# Minibinder mutations against a Lachnospiraceae DUF4375 protein

The target is a DUF4375 domain-containing protein from Lachnospiraceae.

Target sequence: MEFEQDYIMRMIKSIVSFFIKLITGKSDTVYELPSDGIYTPCDDIFARILSLANGGKINEAENLLYANVEPDSKDYLLMGLTFYSHINEYTDNFLSDHNYSRQEIQDGIIAFTKEFTIDEMNCLSLYQTLEEML

Starting binder: SLEEEFAEALERDDYRRILALFEEVVRGFPPEERREAWKDFLRRLVFDEDDPEAIRRFFRESLERAARQ

Backbone model:
Amino acid sequence: MEFEQDYIMRMIKSIVSFFIKLITGKSDTVYELPSDGIYTPCDDIFARILSLANGGKINEAENLLYANVEPDSKDYLLMGLTFYSHINEYTDNFLSDHNYSRQEIQDGIIAFTKEFTIDEMNCLSLYQTLEEML
Amino acid sequence: SLEEEFAEALERDDYRRILALFEEVVRGFPPEERREAWKDFLRRLVFDEDDPEAIRRFFRESLERAARQ
Repeated sequence: MEFEQDYIMRMIKSIVSFFIKLITGKSDTVYELPSDGIYTPCDDIFARILSLANGGKINEAENLLYANVEPDSKDYLLMGLTFYSHINEYTDNFLSDHNYSRQEIQDGIIAFTKEFTIDEMNCLSLYQTLEEML
Repeated sequence: SLEEEFAEALERDDYRRILALFEEVVRGFPPEERREAWKDFLRRLVFDEDDPEAIRRFFRESLERAARQ
């Protein structure tokens, strides 16, 4: 419950918002499961990782996210950014009680976004700069 | 003008255009200064999004700096 954890949480929010704006052009876009219940494979993964993380299996959720990366899929990238945004809303106690940390969210986002070969993300200066800032 | 284009892009959250516009500016910098200029710009864009006037001011100052090179 320190100012440092609030600062890291806000940094993560800013990083996620930046990437979402970069890939979609809209600040309020999040990945959502279809209301009609007709799931794509990406929807199935999102539902599974949310269920795992909410149940405290945060590392398992993250491993599943990474294991199924589609490097040229903007939808998968948006889904994963939304997942990190979701777990960033967990309390520090919930994260630590389940062998995770707020710092691992930050590290995970950078490593996750590097898995993608999307034109909007193909800026060497961008990744070098973000790594240096963090 | 580039400054007007930047302001429009920032209002629309058109981050692809924002990055392209700054790339045009930084090409006016000596090559050895471009990495630090990108670092300063991205830090403001990512972490100061609630202060668009500060971001616009940074862009304008960068334009002026490029013109003096």

All structures here are computed, and every effect on binding is a prediction rather than a measurement.

## Design 1: Y to V at position 15, E to L at position 49

Predicted affinity falls relative to the starting binder, which remains the template, the best design so far. V15 still meets target F18, K21 and L22 but cannot make tyrosine's hydrogen bond to K21. L49 gives up a hydrogen bond to target S17 and a salt bridge to K21. Either mutation's polar losses could be responsible.

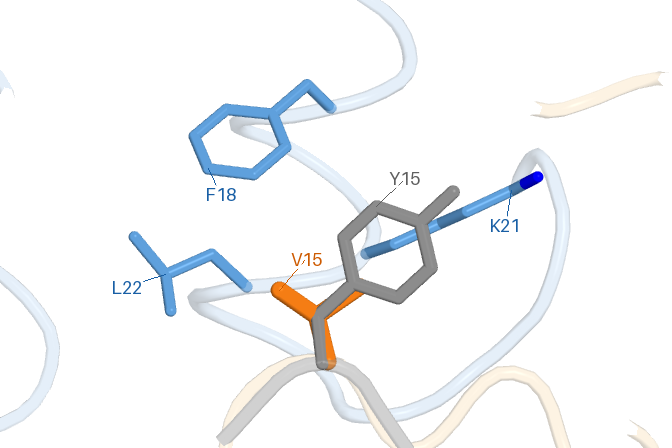
Y to V at position 15, with the old side chain gray, the new one orange, and target F18, K21 and L22 blue. The close-ups each come from a single predicted structure, whose polar contacts are dashed; only those that persist from model to model count as bonds in the text.

## Design 2: L to Y at position 19

Computed binding goes down sharply. Binder L19, on helix 2, only grazes target L22, and the mutant cannot be placed reliably on the target. Tyrosine may be too bulky here, but there are no new contacts to check.

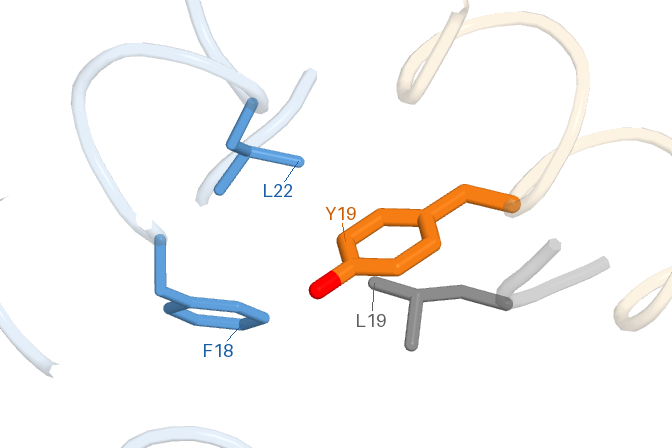
L to Y at position 19, with target F18 and L22.

## Design 3: W to Y at position 38, S to L at position 62

This design is expected to be a weaker binder. Y38 rests against target S125 as tryptophan does, and position 62 has no consistent target contact either way. Binder L42 and L45 gain packing on target F18, perhaps outweighed by binder R35 losing its salt bridge to target E132 and binder F47 leaving target I15.

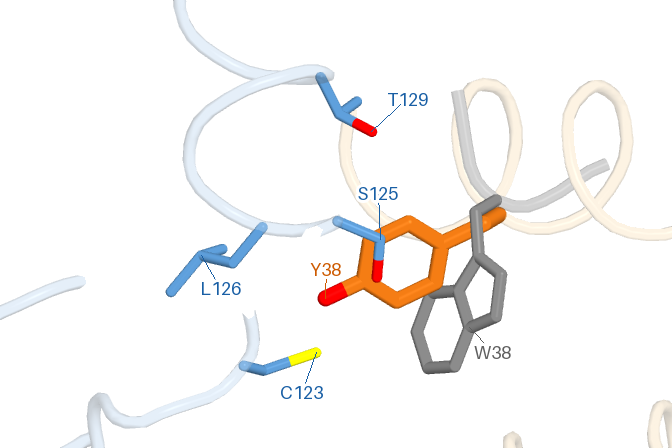
W to Y at position 38, with target C123, S125, L126 and T129.

## Design 4: V to I at position 46

Predicted affinity rises, and this design becomes the template. From binder helix 3, both side chains contact target S14, I15 and F18. Isoleucine keeps valine's branching next to the backbone and adds a carbon, so it probably fills this largely hydrophobic patch more snugly.

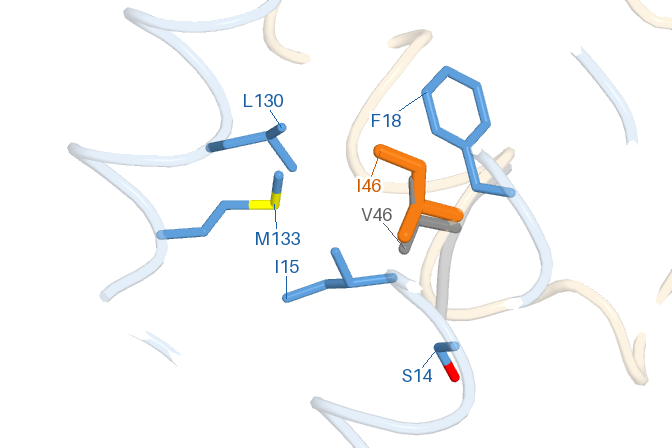
V to I at position 46, with target S14, I15 and F18.

## Design 5: L to D at position 45, I to V at position 46

The pair is expected to bind much more weakly. In the template, L45 brushes target F18 beside the patch that binder I46 covers; the mutant has no dependable bound model. Placing a charge near that aromatic ring while shortening residue 46 plausibly disrupts the patch.

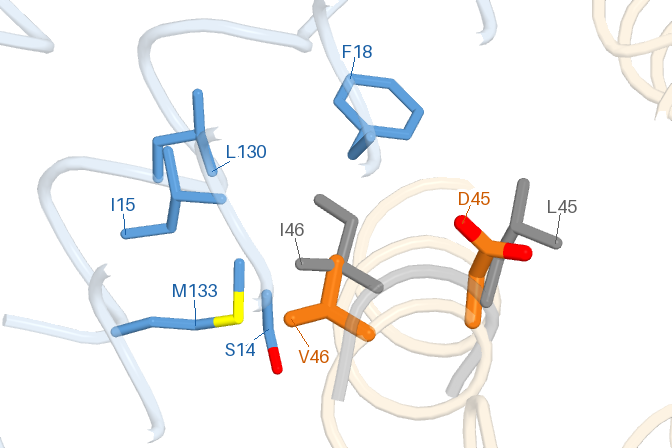
L to D at position 45 and I to V at position 46, overlaid on the template's pose, with target S14, I15 and F18.

## Design 6: K to V at position 39

Computed binding is about level, and the template keeps K39. Lysine contacts target T129 and forms a salt bridge with E132, whereas valine packs against both. The bridge may be dispensable, or the new packing may offset its loss.

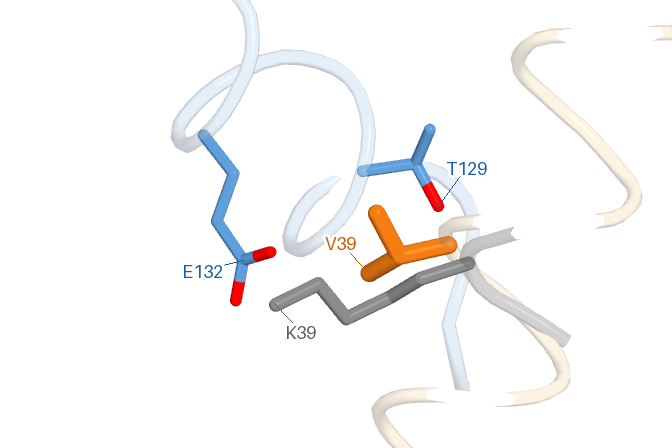
K to V at position 39, with target T129 and E132.

## Design 7: L to I at position 42

Predicted affinity falls. I42 keeps leucine's contacts with target L126 and T129 and adds F18. Binder L45 and I46 also gain packing, but binder F47 leaves target S14 and I15. Moving the branch point may change how helix 3 sits.

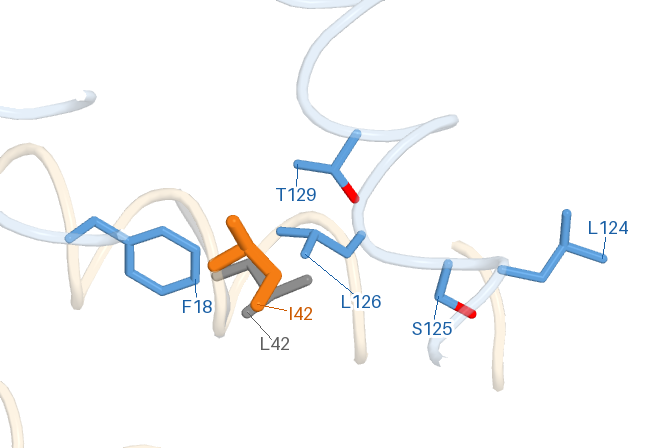
L to I at position 42, with target F18, L126 and T129.

## Design 8: R to L at position 16

Predicted affinity barely changes, so R16 stays. Arginine forms a salt bridge with target E120 but lies near the like charge of target K74. Leucine instead touches target L22. Removing an attraction and a repulsion while adding hydrophobic contact may be an even trade.

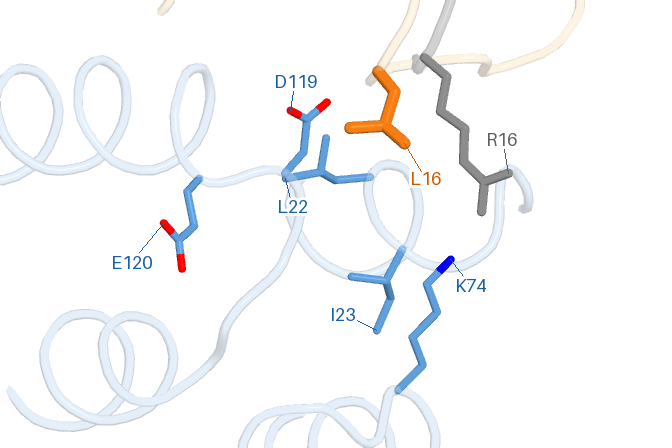
R to L at position 16, with target L22, K74 and E120.

## Design 9: I to V at position 46, E to P at position 49

Computed binding goes down. V46 keeps target I15 and F18 but misses S14, and P49 makes no lasting target contact. Target K21 loses its salt bridges to both binder E49 and D13. These losses probably outweigh a new contact between binder W38 and target S125.

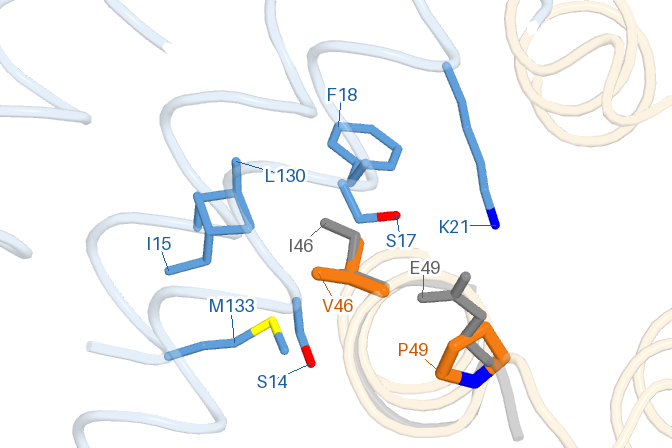
I to V at position 46 and E to P at position 49, with target S14, I15, F18 and K21.

## Design 10: R to H at position 35, I to L at position 46

A weaker binder is expected. H35 exchanges the salt bridge with target E132 for a hydrogen bond and packs against Q128 and E132. L46 keeps isoleucine's partners, adding target M133 and a backbone hydrogen bond to S14. Binder F47, however, leaves target S14 and I15, as in design 7, suggesting that gains beside it may not repay its lost packing.

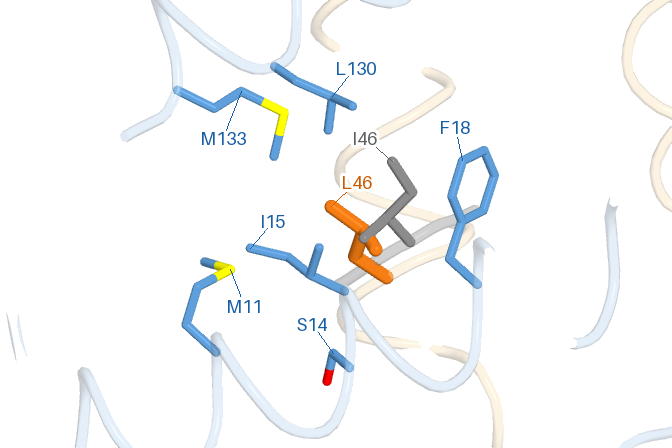
I to L at position 46, with target S14, I15, F18 and M133.

## Design 11: A to E at position 20, W to R at position 38

Computed binding goes up, and both mutations join I46 in the template. Position 20 has no stable target contact before or after. W38 lies against target C123, while R38 only skims S125 and T129. The benefit may be indirect, since binder L42 now reaches target L130 and M133, and binder R35 packs against target E132. Neither mutation can be credited alone.

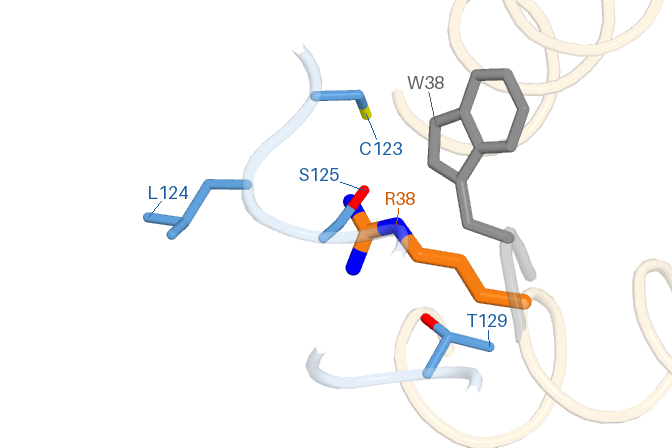
W to R at position 38, with target C123, L124, S125 and T129.

## Design 12: R to S at position 16, I to V at position 46

Predicted affinity falls steeply. S16 retains target E120 but loses D119, and V46 loses target S14. Binder R35 and K39 also stop packing against target E132, and binder L42 leaves target M133. The two shorter side chains seem to loosen the wider interface.

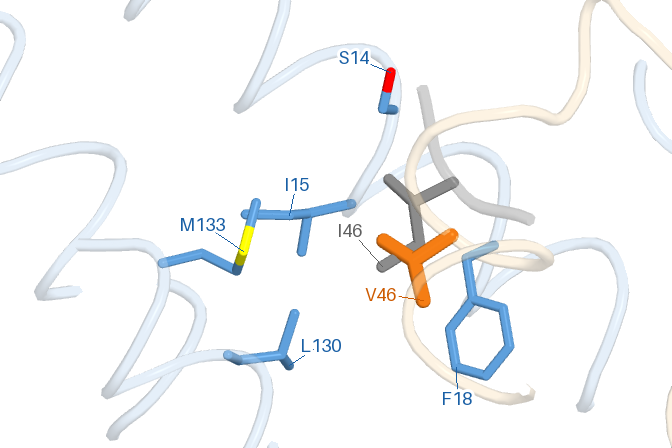
I to V at position 46, with target S14, I15 and F18.

## Design 13: L to I at position 19

The mutant is expected to bind more weakly. L19 lightly touches target F18, L22 and L126, whereas I19 settles against C123. Binder Y15 loses its hydrogen bond to target K21, and binder R35 and L42 lose some packing. Leucine's shape may help position its neighbours.

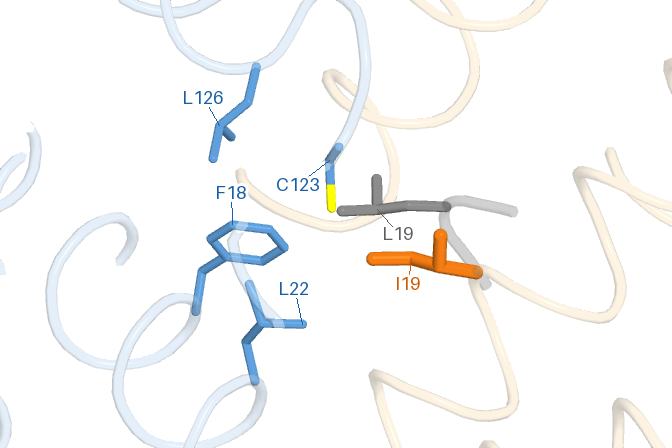
L to I at position 19, with target F18, L22, C123 and L126.

## Design 14: I to V at position 46

Computed binding goes far down. Both residues contact target S14, I15 and F18, so a change of partners does not explain the drop; looser filling is a likely cause. With design 4, this isolates isoleucine's predicted advantage and suggests that valine could account for much of the loss in design 12.

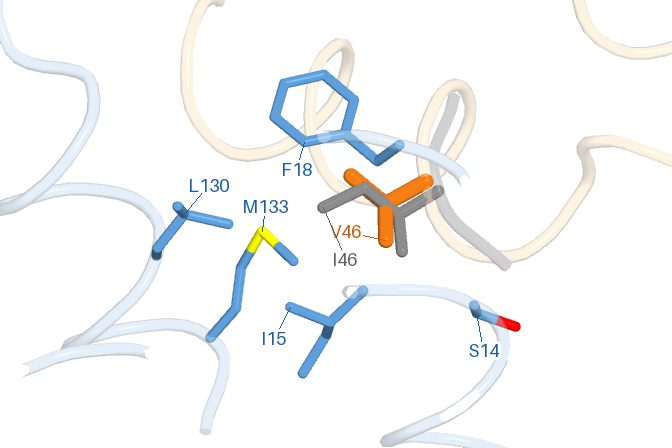
I to V at position 46, with target S14, I15, F18, L130 and M133.

## Design 15: Y to F at position 15, R to E at position 16

Predicted affinity falls heavily, and the mutant's placement is uncertain. Phenylalanine lacks the hydroxyl that lets Y15 hydrogen-bond to target K21. Glutamate brings a negative charge to where R16 meets the acidic target residues D119 and E120. Repulsion is plausible, but the two effects cannot be separated.

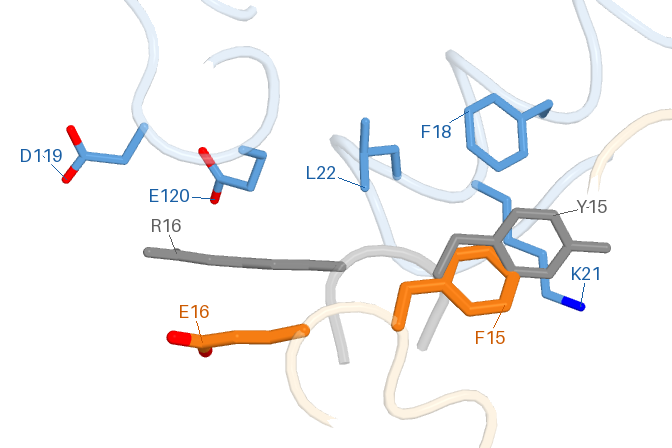
Y to F at position 15 and R to E at position 16, with target F18, K21, L22, D119 and E120.

## Design 16: K to V at position 39, R to L at position 44

This design is expected to be a stronger binder, and the template takes both mutations. Residue 39 shifts from target T129 and E132 to E132 and M133, while residue 44 has no regular target partner in either form. Target M133 also gains packing from binder I46 and a hydrogen bond to its backbone from binder R43, perhaps outweighing the lost hydrogen bond between binder E49 and target S17. V39 alone is neutral on an earlier template, so the gain may depend on L44, the pairing or the newer background.

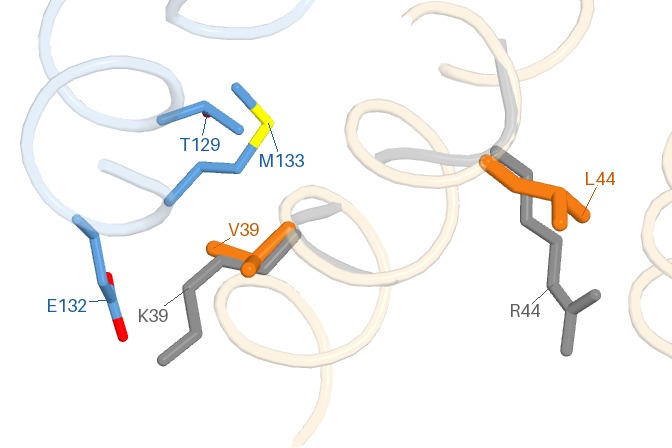
K to V at position 39 and R to L at position 44, with target T129, E132 and M133.

## Design 17: R to I at position 43, L to M at position 45

Computed binding goes down a long way. I43 still touches target M133 but cannot make arginine's hydrogen bond, and M45 only brushes target F18, where L45 now packs. Binder V39 slips from target M133 to T129, and binder F47 leaves target I15. Both mutations could contribute.

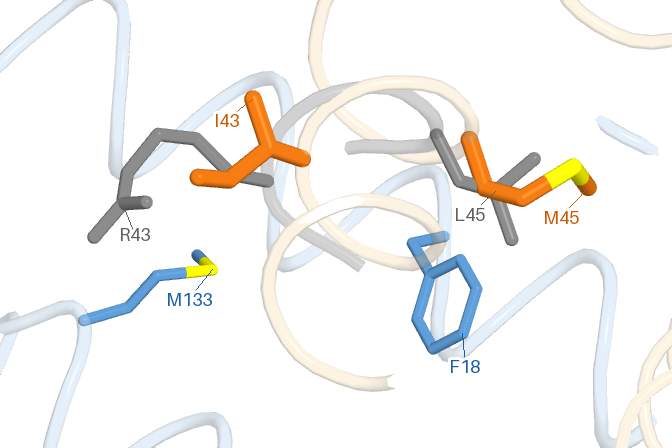
R to I at position 43 and L to M at position 45, with target F18 and M133.

## Design 18: R to W at position 38, I to V at position 46

A much weaker binder is expected. R38 rests on target L124, whereas W38 contacts C123, S125 and T129 and hydrogen-bonds to S125. V46 keeps isoleucine's partners, but binder L19 leaves target F18, and binder V39 and L42 leave target M133. Valine alone is costly in design 14, so tryptophan's share is unclear.

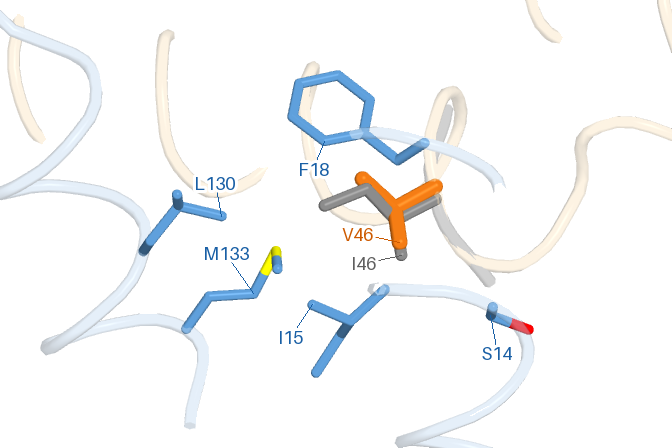
I to V at position 46, with target S14, I15, F18 and M133.

## Design 19: R to F at position 43, F to I at position 47

Predicted affinity falls sharply, leaving the template unchanged. F43 stays against target M133 without the hydrogen bond to its backbone. Binder F47 spans target M11, S14, I15, M133 and L134, while I47 reaches only M11. Losing the bond and the ring's broad coverage may both matter.

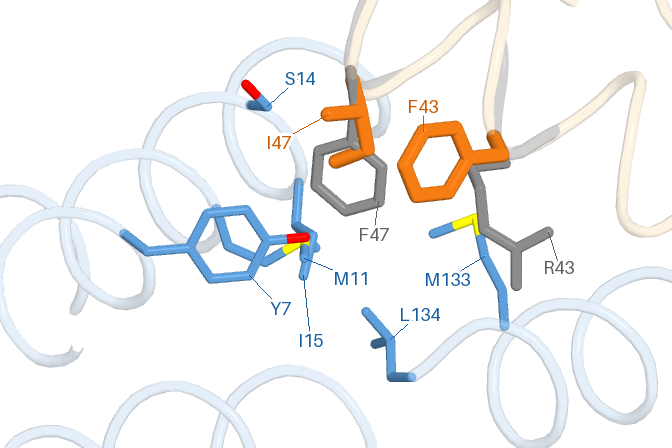
R to F at position 43 and F to I at position 47, with target M11, S14, I15, M133 and L134.

## The final template and the target's preferences

Design 16 is the best overall, with far higher predicted affinity than the start and a confidently modelled interface. It carries A to E at position 20, W to R at position 38, K to V at position 39, R to L at position 44 and V to I at position 46.

Final binder: SLEEEFAEALERDDYRRILELFEEVVRGFPPEERREARVDFLRLLIFDEDDPEAIRRFFRESLERAARQ

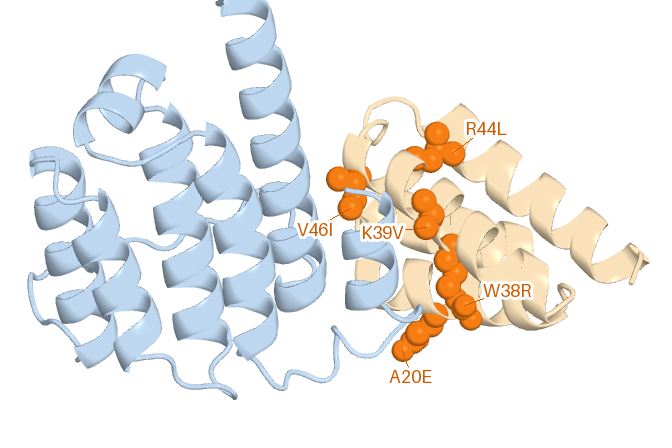
The final complex, with the target pale blue, the binder pale orange and side chains that differ from the start as orange spheres.

The predictions favor a hydrophobic face on binder helix 3, covering the target surface around I15, F18 and M133. The clearest preferences are isoleucine over valine at position 46 and leucine over isoleucine at 42. Paired mutations also suggest keeping binder L45 against target F18, the broad ring of binder F47, and binder R43 as a hydrogen-bond donor to the backbone of target M133.

Around this core, the predictions favor leucine at binder position 19, and the best model keeps binder Y15 against target F18, K21 and L22. Complementary charges line the edge: binder D13 and E49 pair with target K21, binder R35 with target E132, and binder R16 with target E120, although leucine serves about as well at 16. Binder E20 with R38, and V39 with L44, are supported only as pairs.

The predictions disfavor tyrosine or isoleucine at binder position 19 and, less certainly, acidic residues at 16 or 45, leucine at 46 and removal of the charge at 49. They also argue against adding contacts that pull binder F47 away from target S14 and I15.